Side-chain preferences of a nanobody modelled against ribosomal protein eL33

A binder for this site has to cover exposed hydrophobic side chains while accommodating the amides and the charges of both signs that lie among them. The target is large ribosomal subunit protein eL33 from the TACK group of archaea, and the binder is a nanobody. The structures and binding outcomes described here all come from computation, and none has been measured.

Target sequence: MIRAPGLIISFRRGPRYQYNRQVLIKILDENIPRRSLVGARVEYVDKHGNRYVGRIVRVHGKGWNNVYRAIFYHGLPGQAINSRVVVIKK

Starting nanobody: EVQLVESGGGVVQPGGSLRLSCVASRIDVSRTVMAWYRQTPGNQRDWLATIFRDGTKDYADSVKGRFTVSRDNAKNTVYLQMNSLRPEDTALYYCRDLIKDYWGQGTLVTVSS

In silico complex, binder last:
Amino acid sequence: MIRAPGLIISFRRGPRYQYNRQVLIKILDENIPRRSLVGARVEYVDKHGNRYVGRIVRVHGKGWNNVYRAIFYHGLPGQAINSRVVVIKK
Amino acid sequence: EVQLVESGGGVVQPGGSLRLSCVASRIDVSRTVMAWYRQTPGNQRDWLATIFRDGTKDYADSVKGRFTVSRDNAKNTVYLQMNSLRPEDTALYYCRDLIKDYWGQGTLVTVSS
Repeated sequence: MIRAPGLIISFRRGPRYQYNRQVLIKILDENIPRRSLVGARVEYVDKHGNRYVGRIVRVHGKGWNNVYRAIFYHGLPGQAINSRVVVIKK
Repeated sequence: EVQLVESGGGVVQPGGSLRLSCVASRIDVSRTVMAWYRQTPGNQRDWLATIFRDGTKDYADSVKGRFTVSRDNAKNTVYLQMNSLRPEDTALYYCRDLIKDYWGQGTLVTVSS
């Protein structure tokens, strides 16, 4: 089981939807093999203790900057930018 | 332009303590996310600890309970307090601005008896 700390660096949007479910996550541990976190669970907890859950869906770009695209099941608040997340893979 | 300067490294016996400092210039440590890493020759850098904008802290399992990251906004400085040091903690220690992706030059810590 891998627990990797990450940082939400931006929101992304789909072409037809205006919701903040899709984010870029920078993984802080640079020893994790590229692409190995695809499919991993991601968790964000806001300052009120609300838990948001999502999944890593792909490596972002070429993956050289250790960034992944994740989709959360529910929209994140705007203050999630530059906040801590935990990425968990069995 | 942006500089991160680590200091406080040295030689210490097992079980000892050191406090590392990372003084930043041209960035505000309170408005970014700062981290500590270490590296031994021939190996990749290991993440150790992060202090987020809101003061939340996160640690690698290998150092949890022994290392503490902290920040002094008035001095624009981030610290790594290292306790119960072991020979395997011997490394070059770096601070990093995770948002702008700047690295310091590193400070050497040697733990030996």

Numbering runs sequentially along each chain and follows no antibody scheme. Target strands contribute P5, L7, I9, K26, N82 and R84 to the site, and loops add L28, E30 and N31. The nanobody meets them with all three CDRs and part of its framework. Each candidate carries one nanobody mutation and is compared with the current lead, initially the starting design.

The first candidate carries I99->R in CDR3, where the isoleucine rests against target N82. The mutation is predicted to be beneficial, and this candidate becomes the current lead. The arginine hydrogen-bonds to N82 and the backbone of target I9, and also lies against I9. Binder L98 gains contact with target L7 but loses its backbone hydrogen bond to target K26. A long side chain with a hydrogen-donating tip probably reaches polar partners that isoleucine cannot use.

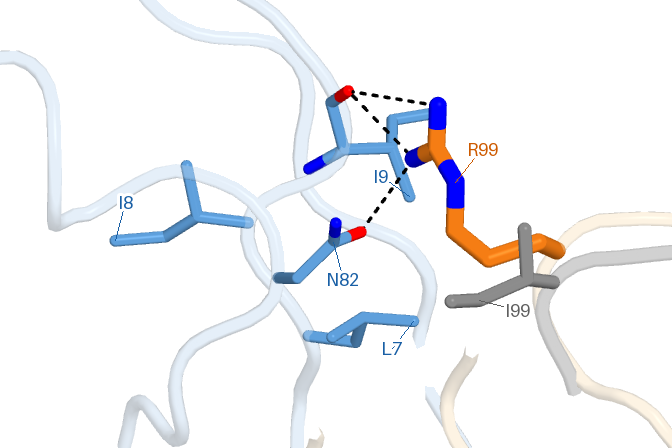
I99->R near target L7, I8, I9 and N82, with the old side chain in gray, the new one in orange and target residues in blue. Throughout, dashed lines are the polar contacts of just the one model drawn; the description keeps to bonds found in a majority of the models.

In CDR1, V33->S replaces a valine that touches target L7 and N82 in the current lead. The predicted effect is deleterious. Serine hydrogen-bonds to the N82 backbone but leaves L7, while binder R99 loses its side-chain contact with target I9 and its bond to N82. The new bond apparently does not repay the lost nonpolar contact.

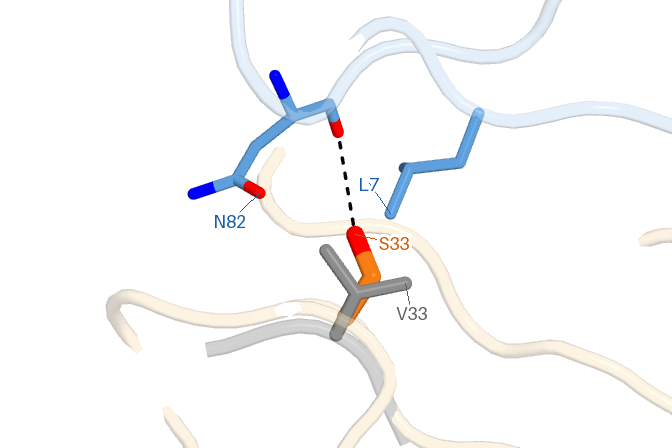
V33->S beside target L7 and N82.

R96->F alters a CDR3 arginine that forms a salt bridge with target E30 while sitting near the like charge of target K26. This is predicted to be strongly deleterious. Phenylalanine finds no stable partner. Binder R45 and Y37 engage E30 instead, and binder L98 touches K26, but the original ion pair seems worth more than these contacts and any relief of repulsion.

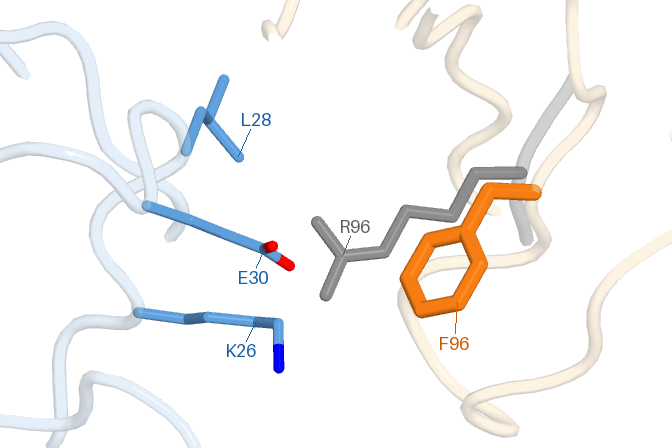
R96->F with target K26, L28 and E30.

R99->N shortens the arginine that spans target I9 and N82. A strongly deleterious effect is predicted. Asparagine keeps a hydrogen bond to N82 but has no contact with I9, and binder L98 separates from target L7. Polarity without reach appears insufficient here.

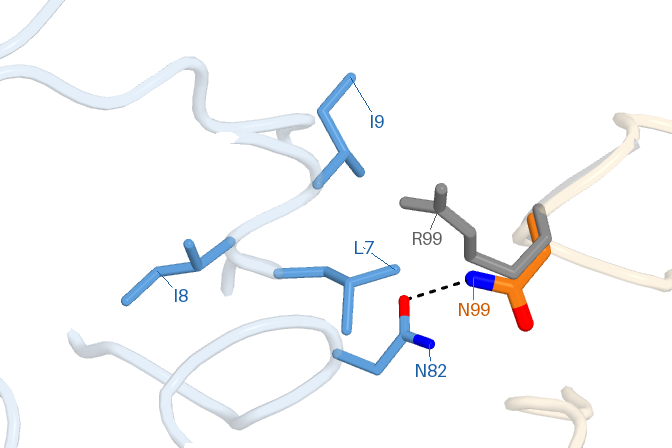
R99->N among target L7, I8, I9 and N82.

Binder D58, in CDR2, lies against target R84 and forms a salt bridge with it. The mutation D58->Y is predicted to be strongly deleterious. Tyrosine still contacts R84 and hydrogen-bonds to it, but an uncharged hydroxyl is probably a poor substitute for the carboxylate when no further surface is covered.

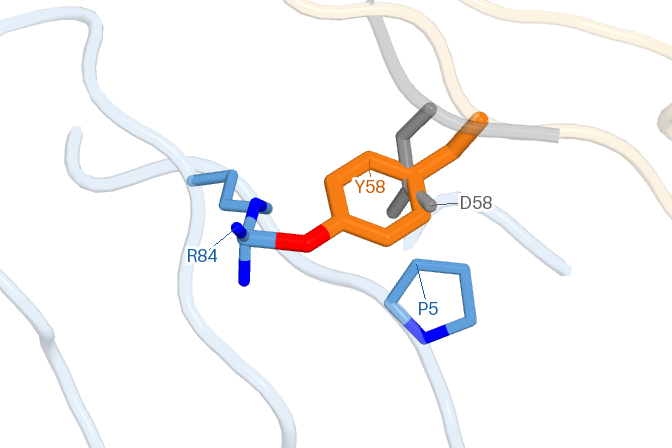
D58->Y near target P5 and R84.

F52->R exchanges the CDR2 ring that covers target L7, S83 and R84. The candidate fares much worse, with the change predicted to be strongly deleterious. Arginine touches target N82 and S83 and hydrogen-bonds to S83, while binder Q44 and W47 pick up target N31 and R84, respectively. The likely cost is that this position no longer covers L7 and now puts a positive charge near R84.

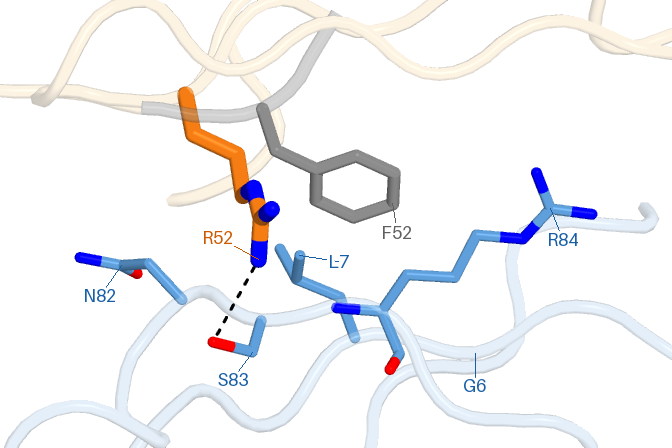
F52->R with target L7, N82, S83 and R84.

V33->N puts an amide in place of the valine adjoining target L7 and N82. It is predicted to be strongly deleterious. Asparagine only grazes those residues, and binder R99 loses its hold on target I9 and N82, although binder Q44 gains target N31. Both polar replacements disturb R99, which suggests that valine also helps position that arginine.

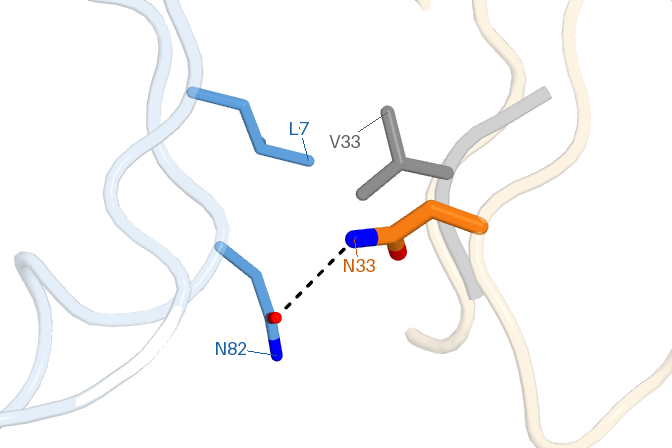
V33->N beside target L7 and N82.

With R99->W, an indole replaces the arginine bonded to target N82 and the I9 backbone. The prediction is a strongly deleterious change. Tryptophan leans on N82 without either hydrogen bond, and binder L98 loses target L7. Bulk apparently cannot stand in for arginine's flexible reach and hydrogen donors.

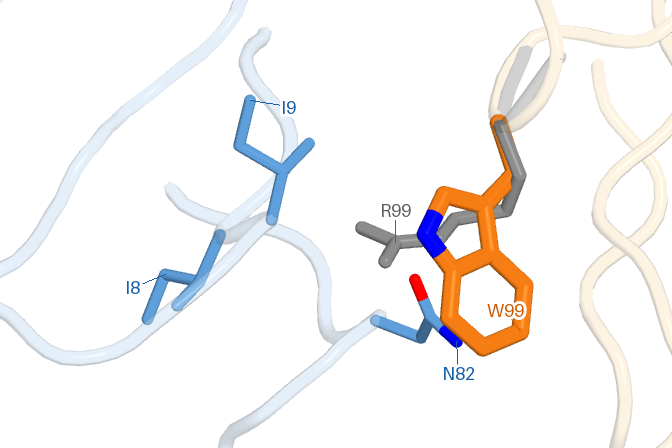
R99->W near target I8, I9 and N82.

D58->W removes the aspartate paired with target R84. This mutation is predicted to be neutral, and the current lead is retained. Tryptophan spreads over target P5, R84, V85 and V86, and binder Q44 touches target N31. The broader contact, which tyrosine does not achieve, may offset the missing salt bridge.

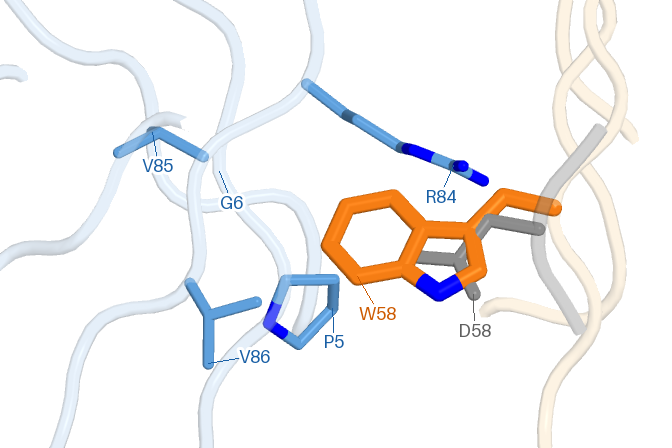
D58->W with target P5, R84, V85 and V86.

R96->E reverses the charge of the residue that pairs with target E30 near target K26. The reversal is predicted to be strongly deleterious. No reliable binding arrangement emerges, so new contacts cannot be assigned. Repulsion from E30 plausibly outweighs any attraction to K26.

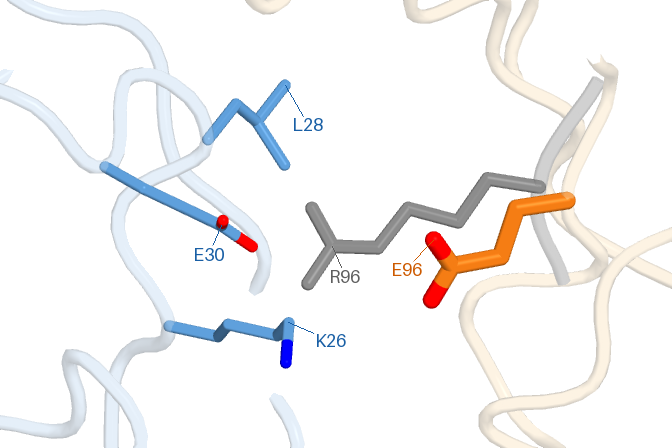
R96->E and target K26, L28 and E30.

R96->K keeps a positive charge at the same position, which is bridged to target E30 and close to K26. The result is predicted to be deleterious. Lysine preserves both relationships, and binder Y37 adds contact with E30, so the contacts do not explain the decline. Arginine's broader guanidinium group may pair with the carboxylate more favorably.

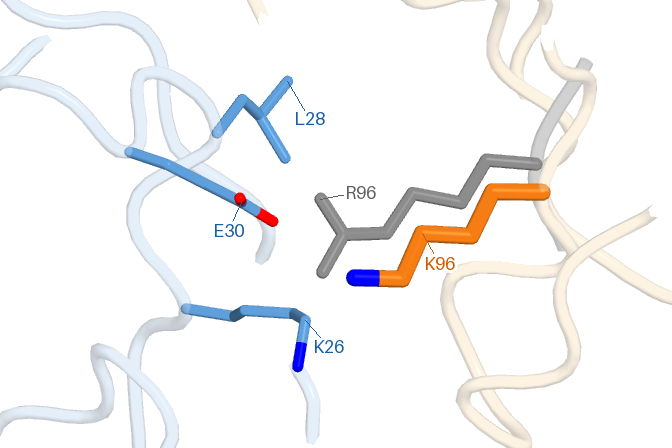
R96->K with target K26, L28 and E30.

F52->L substitutes an aliphatic side chain for the ring lying over target L7, S83 and R84. Its predicted effect is strongly deleterious. Leucine makes only marginal contact with target L7, N82 and S83, though binder L98 gains target K26. Taken with the arginine variant, this suggests that the patch needs a broad, flat nonpolar surface.

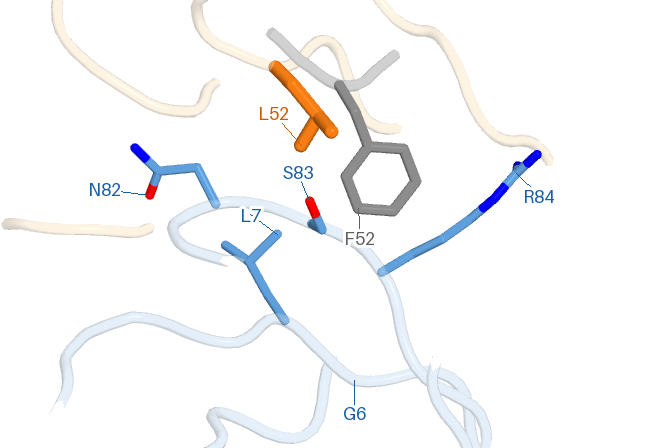
F52->L among target L7, N82, S83 and R84.

T50->I modifies a CDR2 threonine that only brushes target L28 in the current lead. The exchange is predicted to be neutral and is not carried forward. Isoleucine sits more firmly against L28. Its beta-branched shape, shared with threonine, may explain why it is tolerated, but the added contact brings no evident advantage.

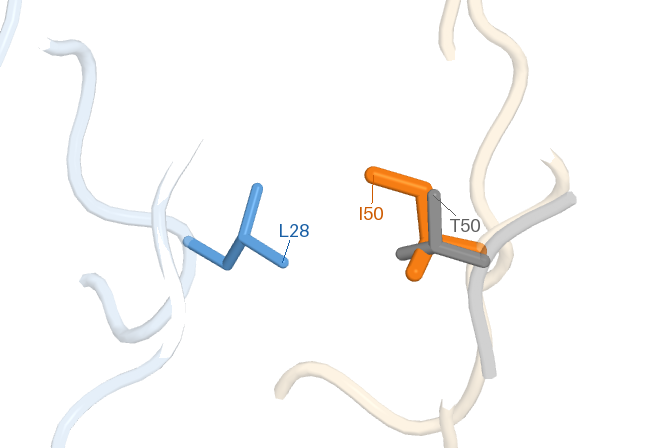
T50->I next to target L28.

R53->T shortens a CDR2 arginine that lies against target N82. The mutation is predicted to be beneficial, making this candidate the current lead, with R99 and T53. Threonine hardly reaches N82, so the contacts do not account for the gain. Removing a flexible cation from the neighborhood of target R84 and binder R99 is one possible explanation.

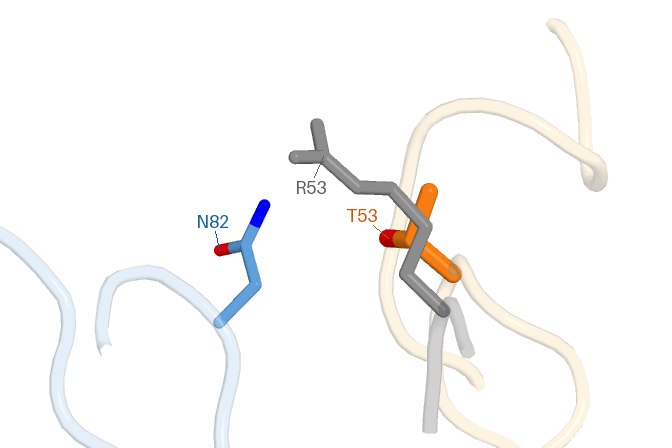
R53->T next to target N82.

In CDR3, L98->T replaces a leucine that contacts target L7 and L28. A beneficial effect is predicted, and T98 joins R99 and T53 in the current lead. Threonine gives up L7, keeps L28 and restores the backbone hydrogen bond to target K26 seen in the starting design. Binder T50 and T53 also settle against target L28 and N82, respectively. The smaller side chain may let the loop sit closer to the target strand.

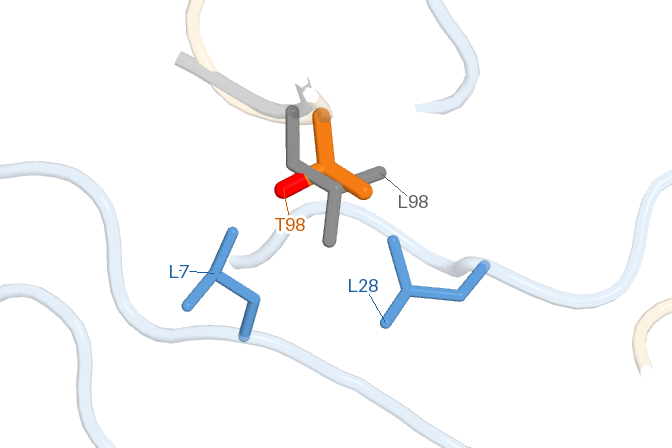
L98->T with target L7 and L28.

R96->F is then applied to this lead, in which the arginine still pairs with target E30 near K26. It is predicted to be strongly deleterious here too. The ring has no persistent target contact, and binder T98 loses its backbone bond to K26, although binder R99 adds contact with target N82. The dependence on the ion pair seems to hold in both backgrounds.

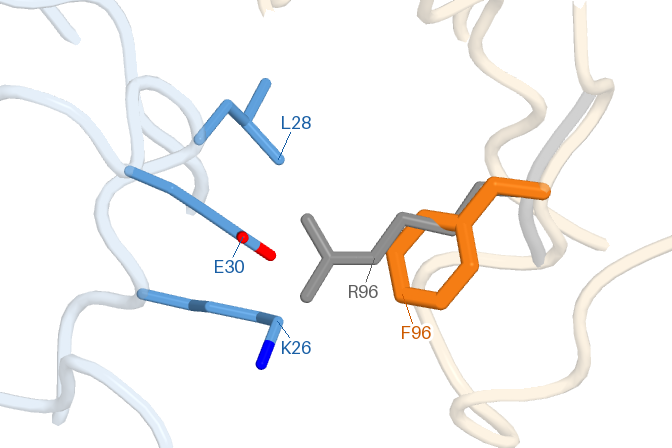
R96->F in the T98 background, with target K26, L28 and E30.

T50->F enlarges the threonine that now rests on target L28. The substitution is predicted to be strongly deleterious. Phenylalanine reaches target P5 and L28, and binder W103 touches target E30. However, binder W47 loses L28, T53 loses target N82, and T98 loses its bond to target K26. The ring probably crowds its neighbors out of position.

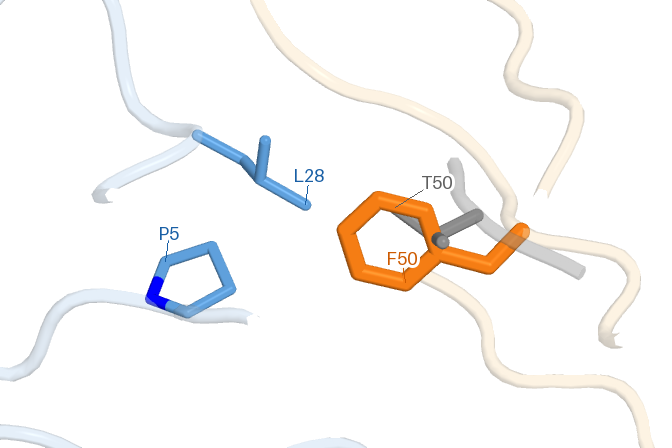
T50->F near target P5 and L28.

T50->L places leucine at the same contact with target L28. For this candidate, the predicted outcome is strongly deleterious. Leucine keeps the contact and binder R99 gains surface against target L7 and N82, but binder W47 is again parted from L28. Since isoleucine is tolerated, shape may matter more than size, although that comparison involves an earlier lead.

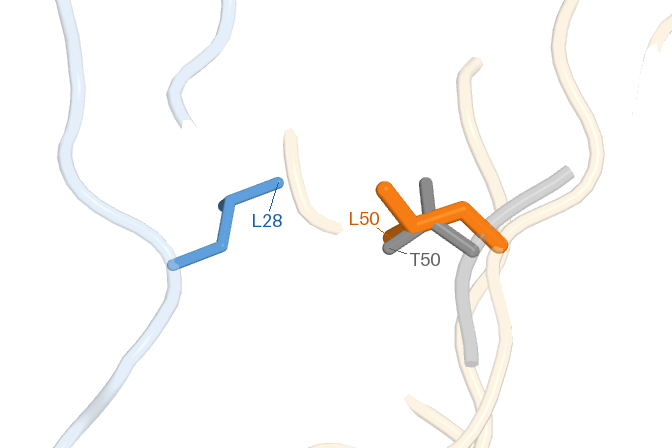
T50->L next to target L28.

R96->Y puts a phenol in place of the arginine that pairs with target E30 beside K26. The mutation is predicted to be strongly deleterious. Tyrosine touches and hydrogen-bonds to K26, leaving E30 to binder R45. Binder D101 and T98 lose their salt bridge and backbone bond to K26, and binder F52 loses target L7. Engaging K26 from this position apparently displaces more useful interactions.

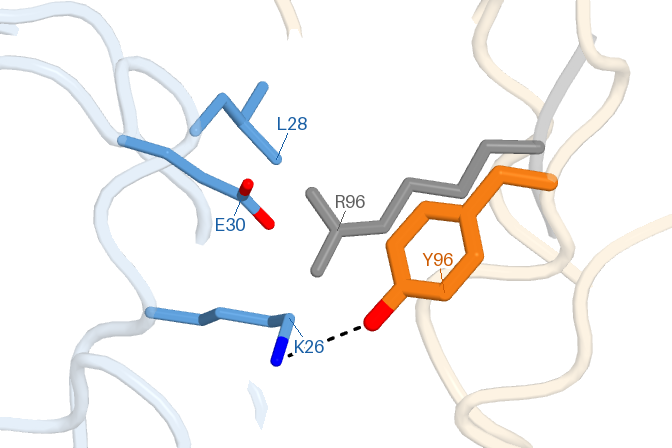
R96->Y with target K26, L28 and E30.

The best design overall combines I99->R, R53->T and L98->T. It is predicted to be a large improvement on the starting nanobody, and its interface is modelled with confidence.

Final nanobody: EVQLVESGGGVVQPGGSLRLSCVASRIDVSRTVMAWYRQTPGNQRDWLATIFTDGTKDYADSVKGRFTVSRDNAKNTVYLQMNSLRPEDTALYYCRDTRKDYWGQGTLVTVSS

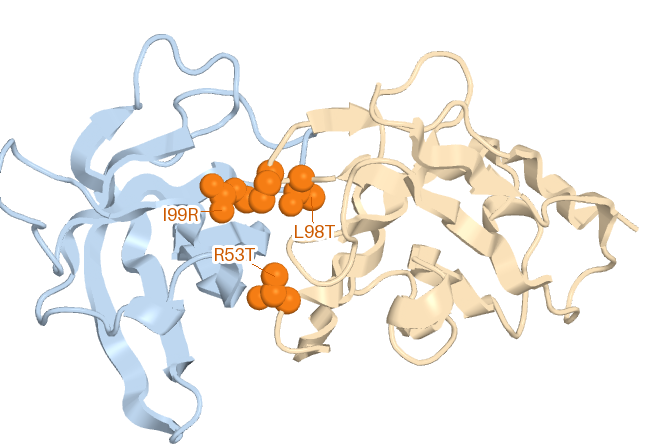
The final complex, with the target in pale blue, the binder in pale orange and side chains that differ from the start as orange spheres.

For this target, the predictions favor nonpolar cover over L7, supplied by binder V33 and the aromatic ring of F52, together with specific polar partners around it. Arginine is preferred at binder position 96 to pair with target E30, and at 99 to reach target N82 and the I9 backbone. Target R84 is served by aspartate at 58, with tryptophan about equally acceptable. Threonine is favored over the larger starting residues at 53 and 98, and a beta-branched residue at 50 appears to leave room for binder W47 on target L28. Binder Y37, D46 and D101 bond to the target's L28 backbone, N31 and K26, respectively, but are not varied, so their importance is untested.

The predictions disfavor polar residues at 33, loss of the ring at 52, tyrosine at 58, phenylalanine or leucine at 50, and every tested replacement of arginine at 96 or 99. A new contact is not enough to recommend a mutation, particularly when it displaces an existing one.